Student: The target is proteasome assembly chaperone 3 from Diptera: MYNIRVLKMKDSVLLYIGQDKAESFDEMAVAMPNANNASEVIGTTIIGPPDGSGAQDLAQRLAKKLKKQVYLSLGSSVPNDRIVRPSIEKKIFDDIKNNIECF

The starting nanobody, numbered sequentially along its chain, is: QVQLQESGGGLVQPGGSLRLSCAASGFTFPILNMGWFRQAPGKEREFVAASDWSDGSTNYADSVKGRFTISTDNAKNTVYLQMNSLNSGDTAVYYCAAYEIDSSGLLTFNIKAYWGQGTQVTVSS

Predicted structure:
Amino acid sequence: MYNIRVLKMKDSVLLYIGQDKAESFDEMAVAMPNANNASEVIGTTIIGPPDGSGAQDLAQRLAKKLKKQVYLSLGSSVPNDRIVRPSIEKKIFDDIKNNIECF
Amino acid sequence: QVQLQESGGGLVQPGGSLRLSCAASGFTFPILNMGWFRQAPGKEREFVAASDWSDGSTNYADSVKGRFTISTDNAKNTVYLQMNSLNSGDTAVYYCAAYEIDSSGLLTFNIKAYWGQGTQVTVSS
């Protein structure tokens, strides 16, 4: 069982994805829309190795969708393979689409 | 009961071709991704190719790019792997894999992976 944990803040949101009983917080990326070009986003890794889990790219796409600053942490147990990862990302965006008030 | 049934393996000469098939049945949720893995004796299972059924995108391992083509028949829940220009390095048991994601809960999901029994591909002169 995986959980998407959301901390909604005034102008930003933190998302953490982790597996029950195997949650870890070893990395975090941050991304935000560019103030000068709303279609651009800027992102970086602020905890852990740069983009080892793909969190930076995902944070950038989330910040573009939500039009706010996003902190993203992917637990080490979250799959990053070419088959499963796209479905996980689709789930996150579907939850945003259908429940925007939680973000 | 979830079932994956591979077929199409066999013995082939170097430079030859084979087409593998995998039919899927018994899933509770829509199949989102199907793919192929292979395992040679004494080696770890390695990724070969995958197809995302939502957008039709494909992925290949670098070792098979340009030689292998994955395709799907969504009406039959079937994935195919066309293998051309085979060489001895392609000798392995080929496994079909299918993934479903239970995404019915808000802010939760579960991943289920299913594997076939495997089909032997042997490339030998």

The structures and binding changes we discuss are computed predictions, not measurements.

If Y99M and L106E go into the binder together, is the complex more or less stable?

Tutor: Less stable, by prediction. In the starting design, our first baseline, Tyr99 of CDR3 rests against the target's Ile83 and Val84, and Leu106 against its Asp95 and Asn99. The variant has no reliable placement. Losing the aromatic ring could hurt, as could putting a negative charge beside Asp95, but the two effects cannot be separated.

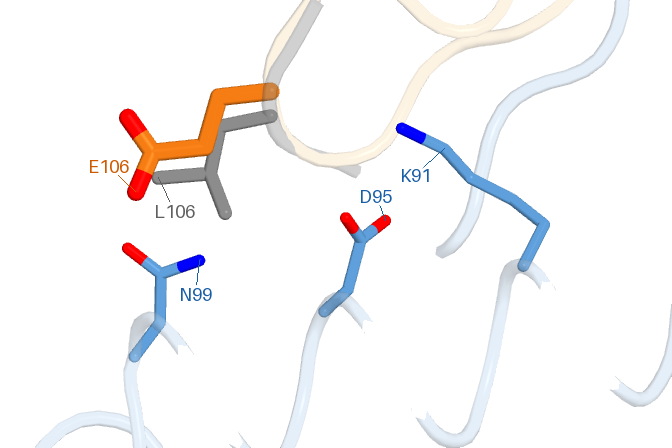
L106E near the target's Lys91, Asp95 and Asn99, with the old side chain gray, the new one orange and target residues blue. Each close-up shows one of several predicted models, with close polar atoms joined by dashes; a bond that most other predictions lack is treated as absent in the text.

Student: How would a binder carrying I111P fare?

Tutor: Likely worse than the baseline. Ile111 in CDR3 sits among the target's Tyr2, Pro79, Val84 and Ile88, a largely hydrophobic patch. With proline, the binding geometry becomes uncertain. Its ring probably fills that space less well and restricts the loop's backbone.

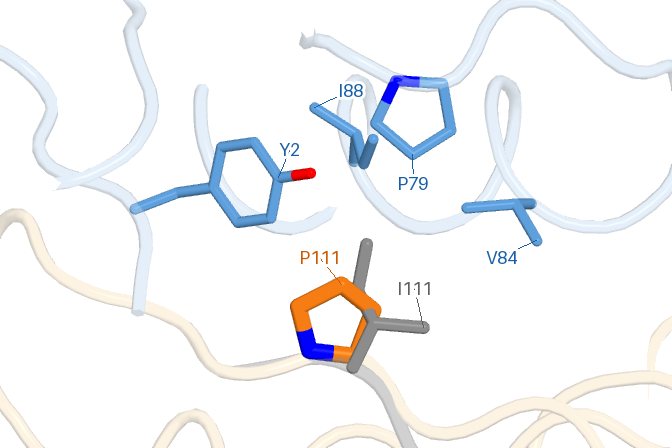
I111P with the target's Tyr2, Pro79, Val84 and Ile88.

Student: What is the binding outcome of L107P?

Tutor: Binding is predicted to be impaired. Leu107 in CDR3 touches the target's Ile4, Val6, Asp95 and Phe103, while its backbone hydrogen-bonds to Asp95 and to the backbone of Ile4. No dependable arrangement emerges for the variant. Proline lacks an amide hydrogen, so it plausibly disrupts this pairing with a target strand.

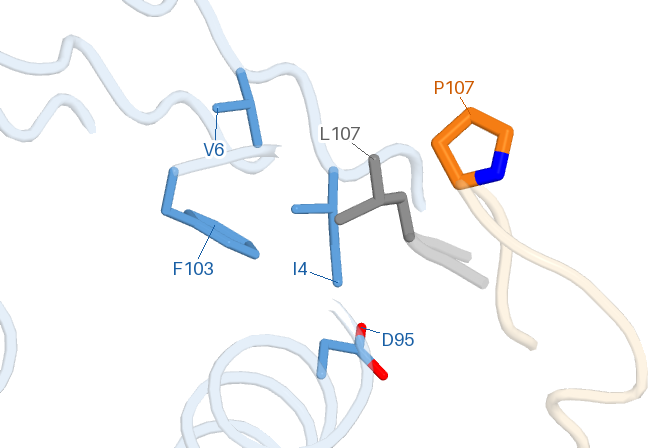
L107P with the target's Ile4, Val6, Asp95 and Phe103.

Student: Do N59D and G105T together make the complex more or less stable?

Tutor: More stable in the prediction, so this becomes the baseline. In CDR2, Asn59 simply lies against the target's Arg82, whereas Asp59 forms a salt bridge with it. In CDR3, Thr105 keeps the backbone hydrogen bond that glycine makes to the target's Lys91, and the binder's Ile101 gains contact with the target's Ile88. The charge pair is an appealing explanation, but neither substitution appears alone, so the credit stays with both.

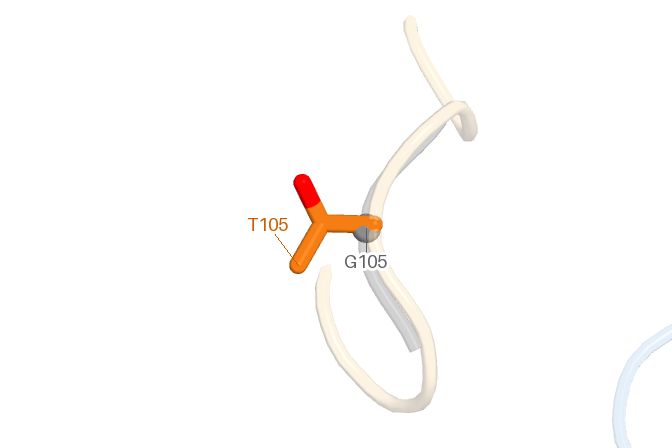
G105T, with no target residue close enough to be drawn.

Student: How would S103R fare against that baseline?

Tutor: Likely far worse. Ser103 in CDR3 nestles against the target's Lys91 and hydrogen-bonds to it through the backbone. The arginine variant cannot be positioned with confidence. A long, positive side chain may crowd or repel that lysine, which also bonds to the backbone of the binder's Thr105 and Thr108.

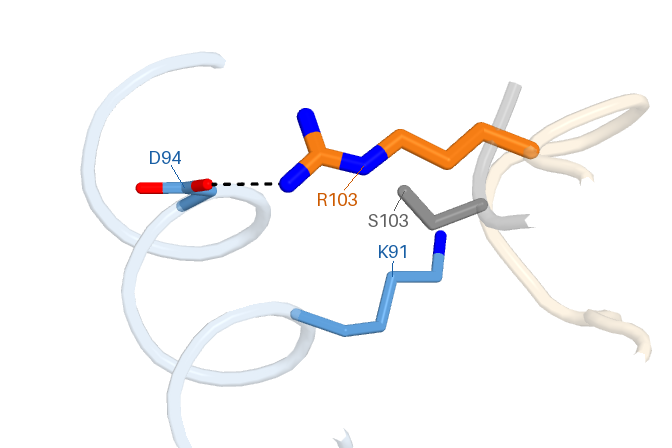
S103R with the target's Lys91 and Asp94.

Student: How would you characterise L107Q?

Tutor: Predicted binding is essentially unchanged, and leucine stays. Glutamine keeps the backbone pairing with the target's Ile4, but loses leucine's packing against Ile4, Val6 and Asp95 and its hydrogen bond to Asp95. The binder's Ser103 and Thr108 also lose their backbone bonds to the target's Lys91, though Ser103 makes a different hydrogen bond to it. Considering proline too, I infer that the strand pairing matters more than leucine's packing.

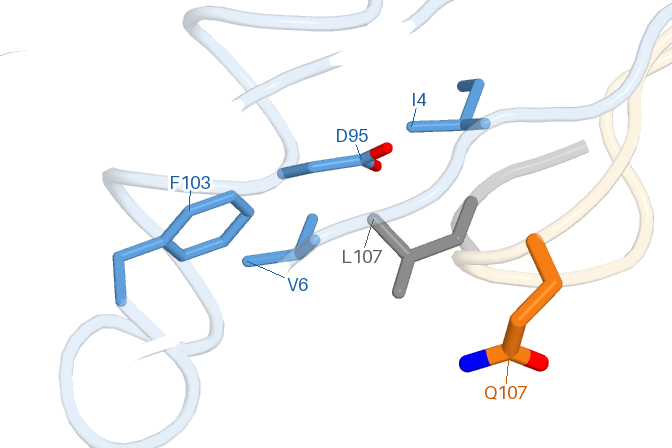
L107Q with the target's Ile4, Val6, Asp95 and Phe103.

Student: With L107F, is the complex more or less stable?

Tutor: It is predicted to be more stable, and Phe107 joins the baseline. The backbone bonds to the target's Ile4 and Asp95 remain, as does packing against both. The ring gives up Val6 but reaches the target's Cys102 and Phe103. So although this site tolerates glutamine, it seems to reward a larger hydrophobic surface as long as the backbone pairing survives.

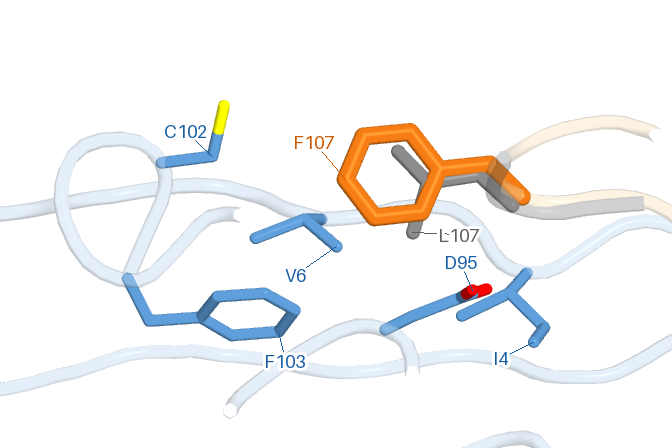
L107F with the target's Ile4, Val6, Asp95, Cys102 and Phe103.

Student: How would the binder do with N110S?

Tutor: Likely on par with the baseline, which keeps asparagine. Asn110 in CDR3 lies against the target's Met1 and hydrogen-bonds to its backbone. Serine gives that up and only grazes Tyr2. These contacts with the very end of the target chain apparently contribute little.

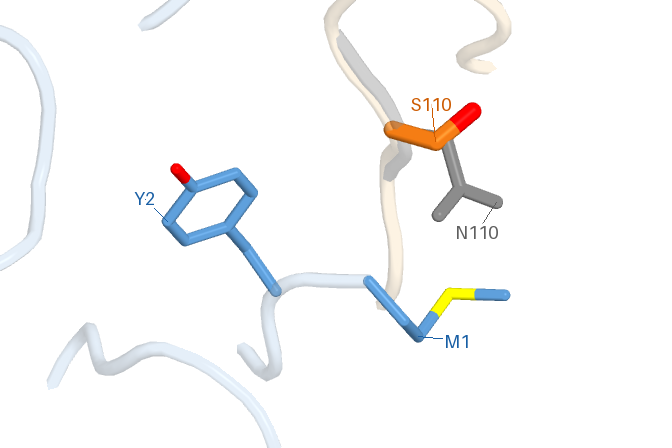
N110S with the target's Met1 and Tyr2.

Student: What does N33D do to binding?

Tutor: It improves predicted binding, and Asp33 is carried forward. Asn33 in CDR1 touches the target's Ile83 and hydrogen-bonds to its backbone and to Ser87. Aspartate retains only the bond to Ser87. A charged carboxylate may accept that bond more strongly, but the contacts alone do not explain the gain.

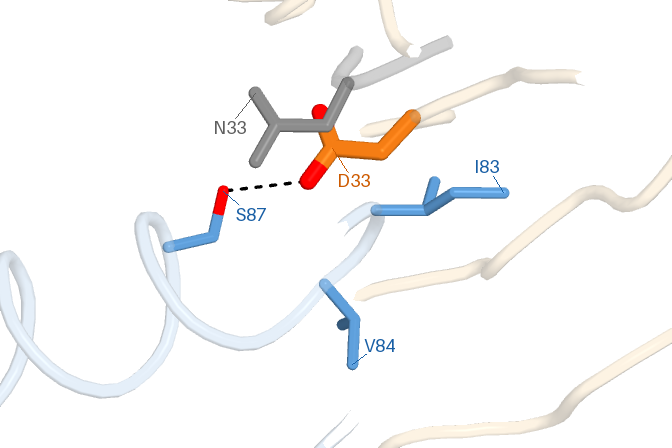
N33D with the target's Ile83, Val84 and Ser87.

Student: Would G35W leave the complex more or less stable?

Tutor: Much less stable, the prediction says. Gly35 in CDR1 just brushes the target's Ile83, and the tryptophan variant finds no convincing fit. Ile83 is already surrounded by the binder's Phe37, Phe47, Ala50 and Tyr99, so a bulky ring probably takes up the room it needs.

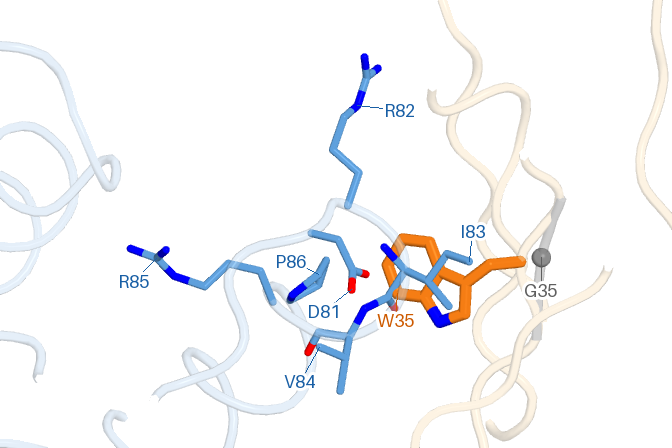
G35W laid onto the baseline's pose, with the target's Asp81, Arg82, Ile83, Val84, Arg85 and Pro86.

Student: How would D33E compare with the baseline?

Tutor: Likely far worse. Asp33 hydrogen-bonds to the target's Ser87, while the glutamate variant has no trustworthy binding geometry. The charge is the same, which suggests that the extra methylene carries the carboxylate too far for this spot.

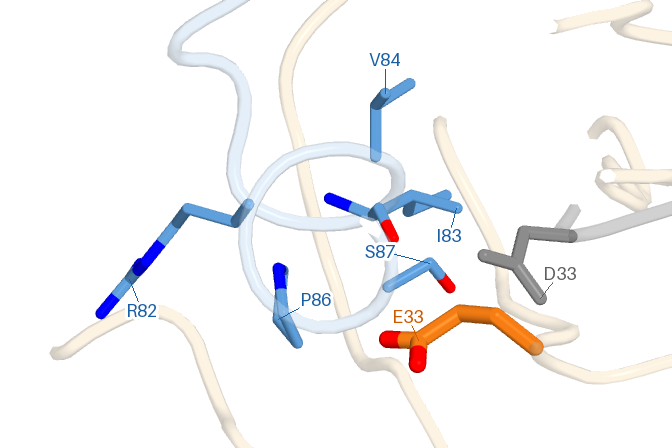
D33E with the target's Arg82, Ile83, Val84, Pro86 and Ser87.

Student: And the outcome of D33S?

Tutor: Predicted binding is impaired. Serine loses the bond to the target's Ser87, instead touching Ile83 and hydrogen-bonding to its backbone. Asparagine also makes those Ile83 contacts and also trails aspartate, so they seem a poor replacement for a carboxylate at Ser87.

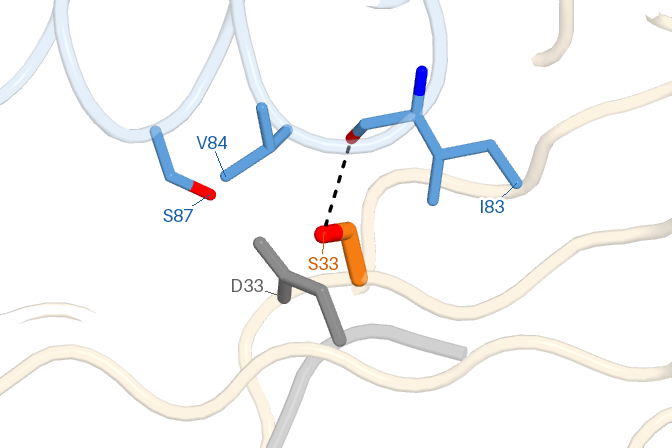
D33S with the target's Ile83, Val84 and Ser87.

Student: Is the complex more or less stable with D33V?

Tutor: Far less stable, as modelled. Valine leans on the target's Ile83, but its side chain cannot hydrogen-bond to Ser87. Elsewhere, the binder's Phe107 gains contact with the target's Val6, and Ile111 loses contact with Tyr2. Taken together, the variants suggest that position 33 needs a short polar side chain, preferably acidic. Aspartate stays.

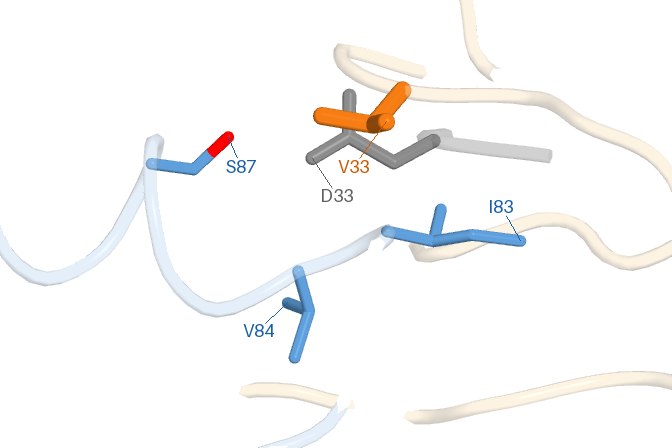
D33V with the target's Ile83, Val84 and Ser87.

Student: How would a binder with Y99R fare?

Tutor: Likely much worse than the baseline. Tyr99 now hydrogen-bonds to the target's Asp81 and lies against Asp81, Ile83 and Val84. Arginine makes a salt bridge with Asp81 but loses that packing. The binder's Asp33 also loses its bond to Ser87, and Phe37 its contacts with Asp81 and Ile83.

There are gains, as the binder's Asp52, Ser57 and Phe107 reach the target's Ile83, Arg82 and Val6 respectively. Even so, the salt bridge and these additions apparently cannot make up for the tyrosine ring and the contacts around it.

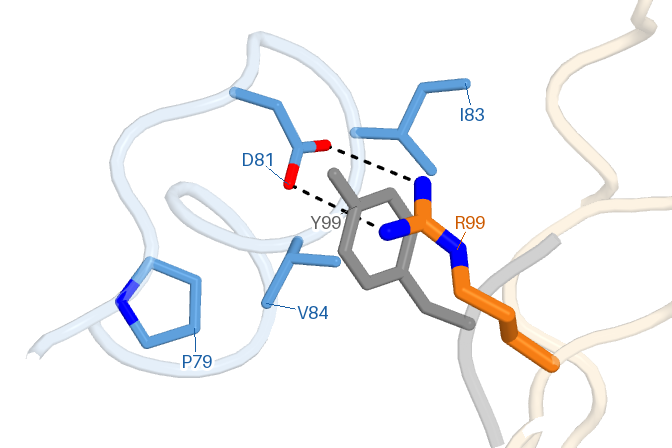
Y99R with the target's Pro79, Asp81, Ile83 and Val84.

Student: How would you describe the effect of D59E?

Tutor: Predicted binding is severely impaired. Glutamate keeps aspartate's salt bridge with the target's Arg82 and even adds packing against it, so the contacts do not account for the drop. The longer side chain may pay a cost in flexibility or strain, but that is conjecture.

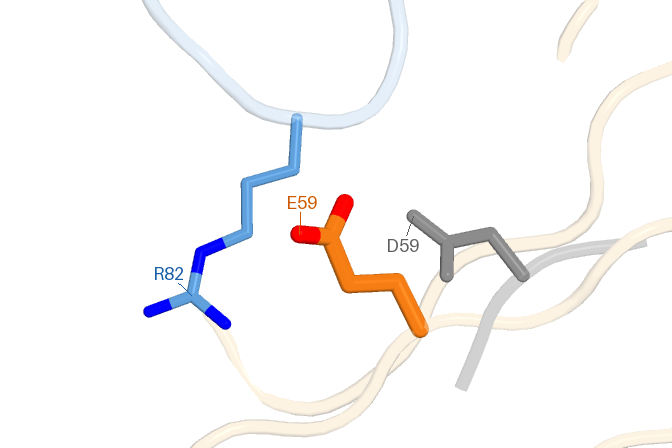
D59E with the target's Arg82.

Student: Does F109Y make the complex more or less stable?

Tutor: Much less stable, by prediction. Phe109 in CDR3 pairs its backbone with the target's Tyr2 and tucks its ring among Tyr2, Ile4, Ile17, Ile88 and Lys91. With tyrosine, no clear binding mode is found. This mostly hydrophobic pocket probably has neither space nor a partner for the hydroxyl.

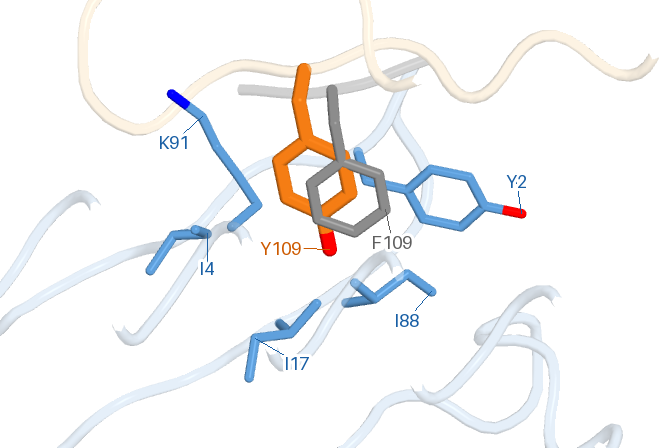
F109Y with the target's Tyr2, Ile4, Ile17, Ile88 and Lys91.

Student: Which design comes out best overall?

Tutor: The one carrying N33D, N59D, G105T and L107F. Its predicted binding is far better than the starting design's, though the modelled interface is only moderately certain.

Its sequence is: QVQLQESGGGLVQPGGSLRLSCAASGFTFPILDMGWFRQAPGKEREFVAASDWSDGSTDYADSVKGRFTISTDNAKNTVYLQMNSLNSGDTAVYYCAAYEIDSSTLFTFNIKAYWGQGTQVTVSS

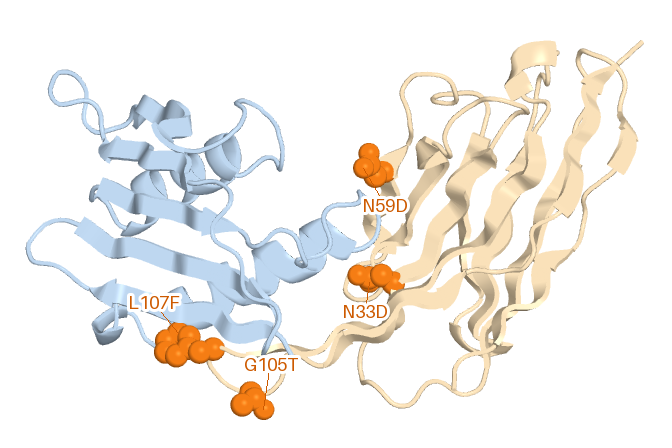
The whole final complex, with the target pale blue, the binder pale orange and the side chains that differ from the start as orange spheres.

Student: So what does this target want from a binder?

Tutor: The predictions favor a CDR3 that pairs with the target's strand at Tyr2 and Ile4 through the backbone of binder residues 109 and 107. They favor phenylalanine at both, with Phe109 in the hydrophobic pocket and Phe107 reaching the target's Cys102 and Phe103. Ile111 and Tyr99 cover the patch around the target's Val84, while a small residue at 103 and glycine at 35 appear to leave room for its Lys91 and Ile83. Position 110 seems more forgiving.

For polar contacts, they favor aspartate at binder position 33, facing the target's Ser87, and at 59, facing Arg82, although the gain from Asp59 is seen only together with Thr105.

They disfavor proline at 107 or 111, tyrosine at 109, tryptophan at 35, arginine at 99 or 103, serine or valine at 33, and lengthening either aspartate to glutamate. On this surface, the size and shape of a side chain seem to matter as much as its charge.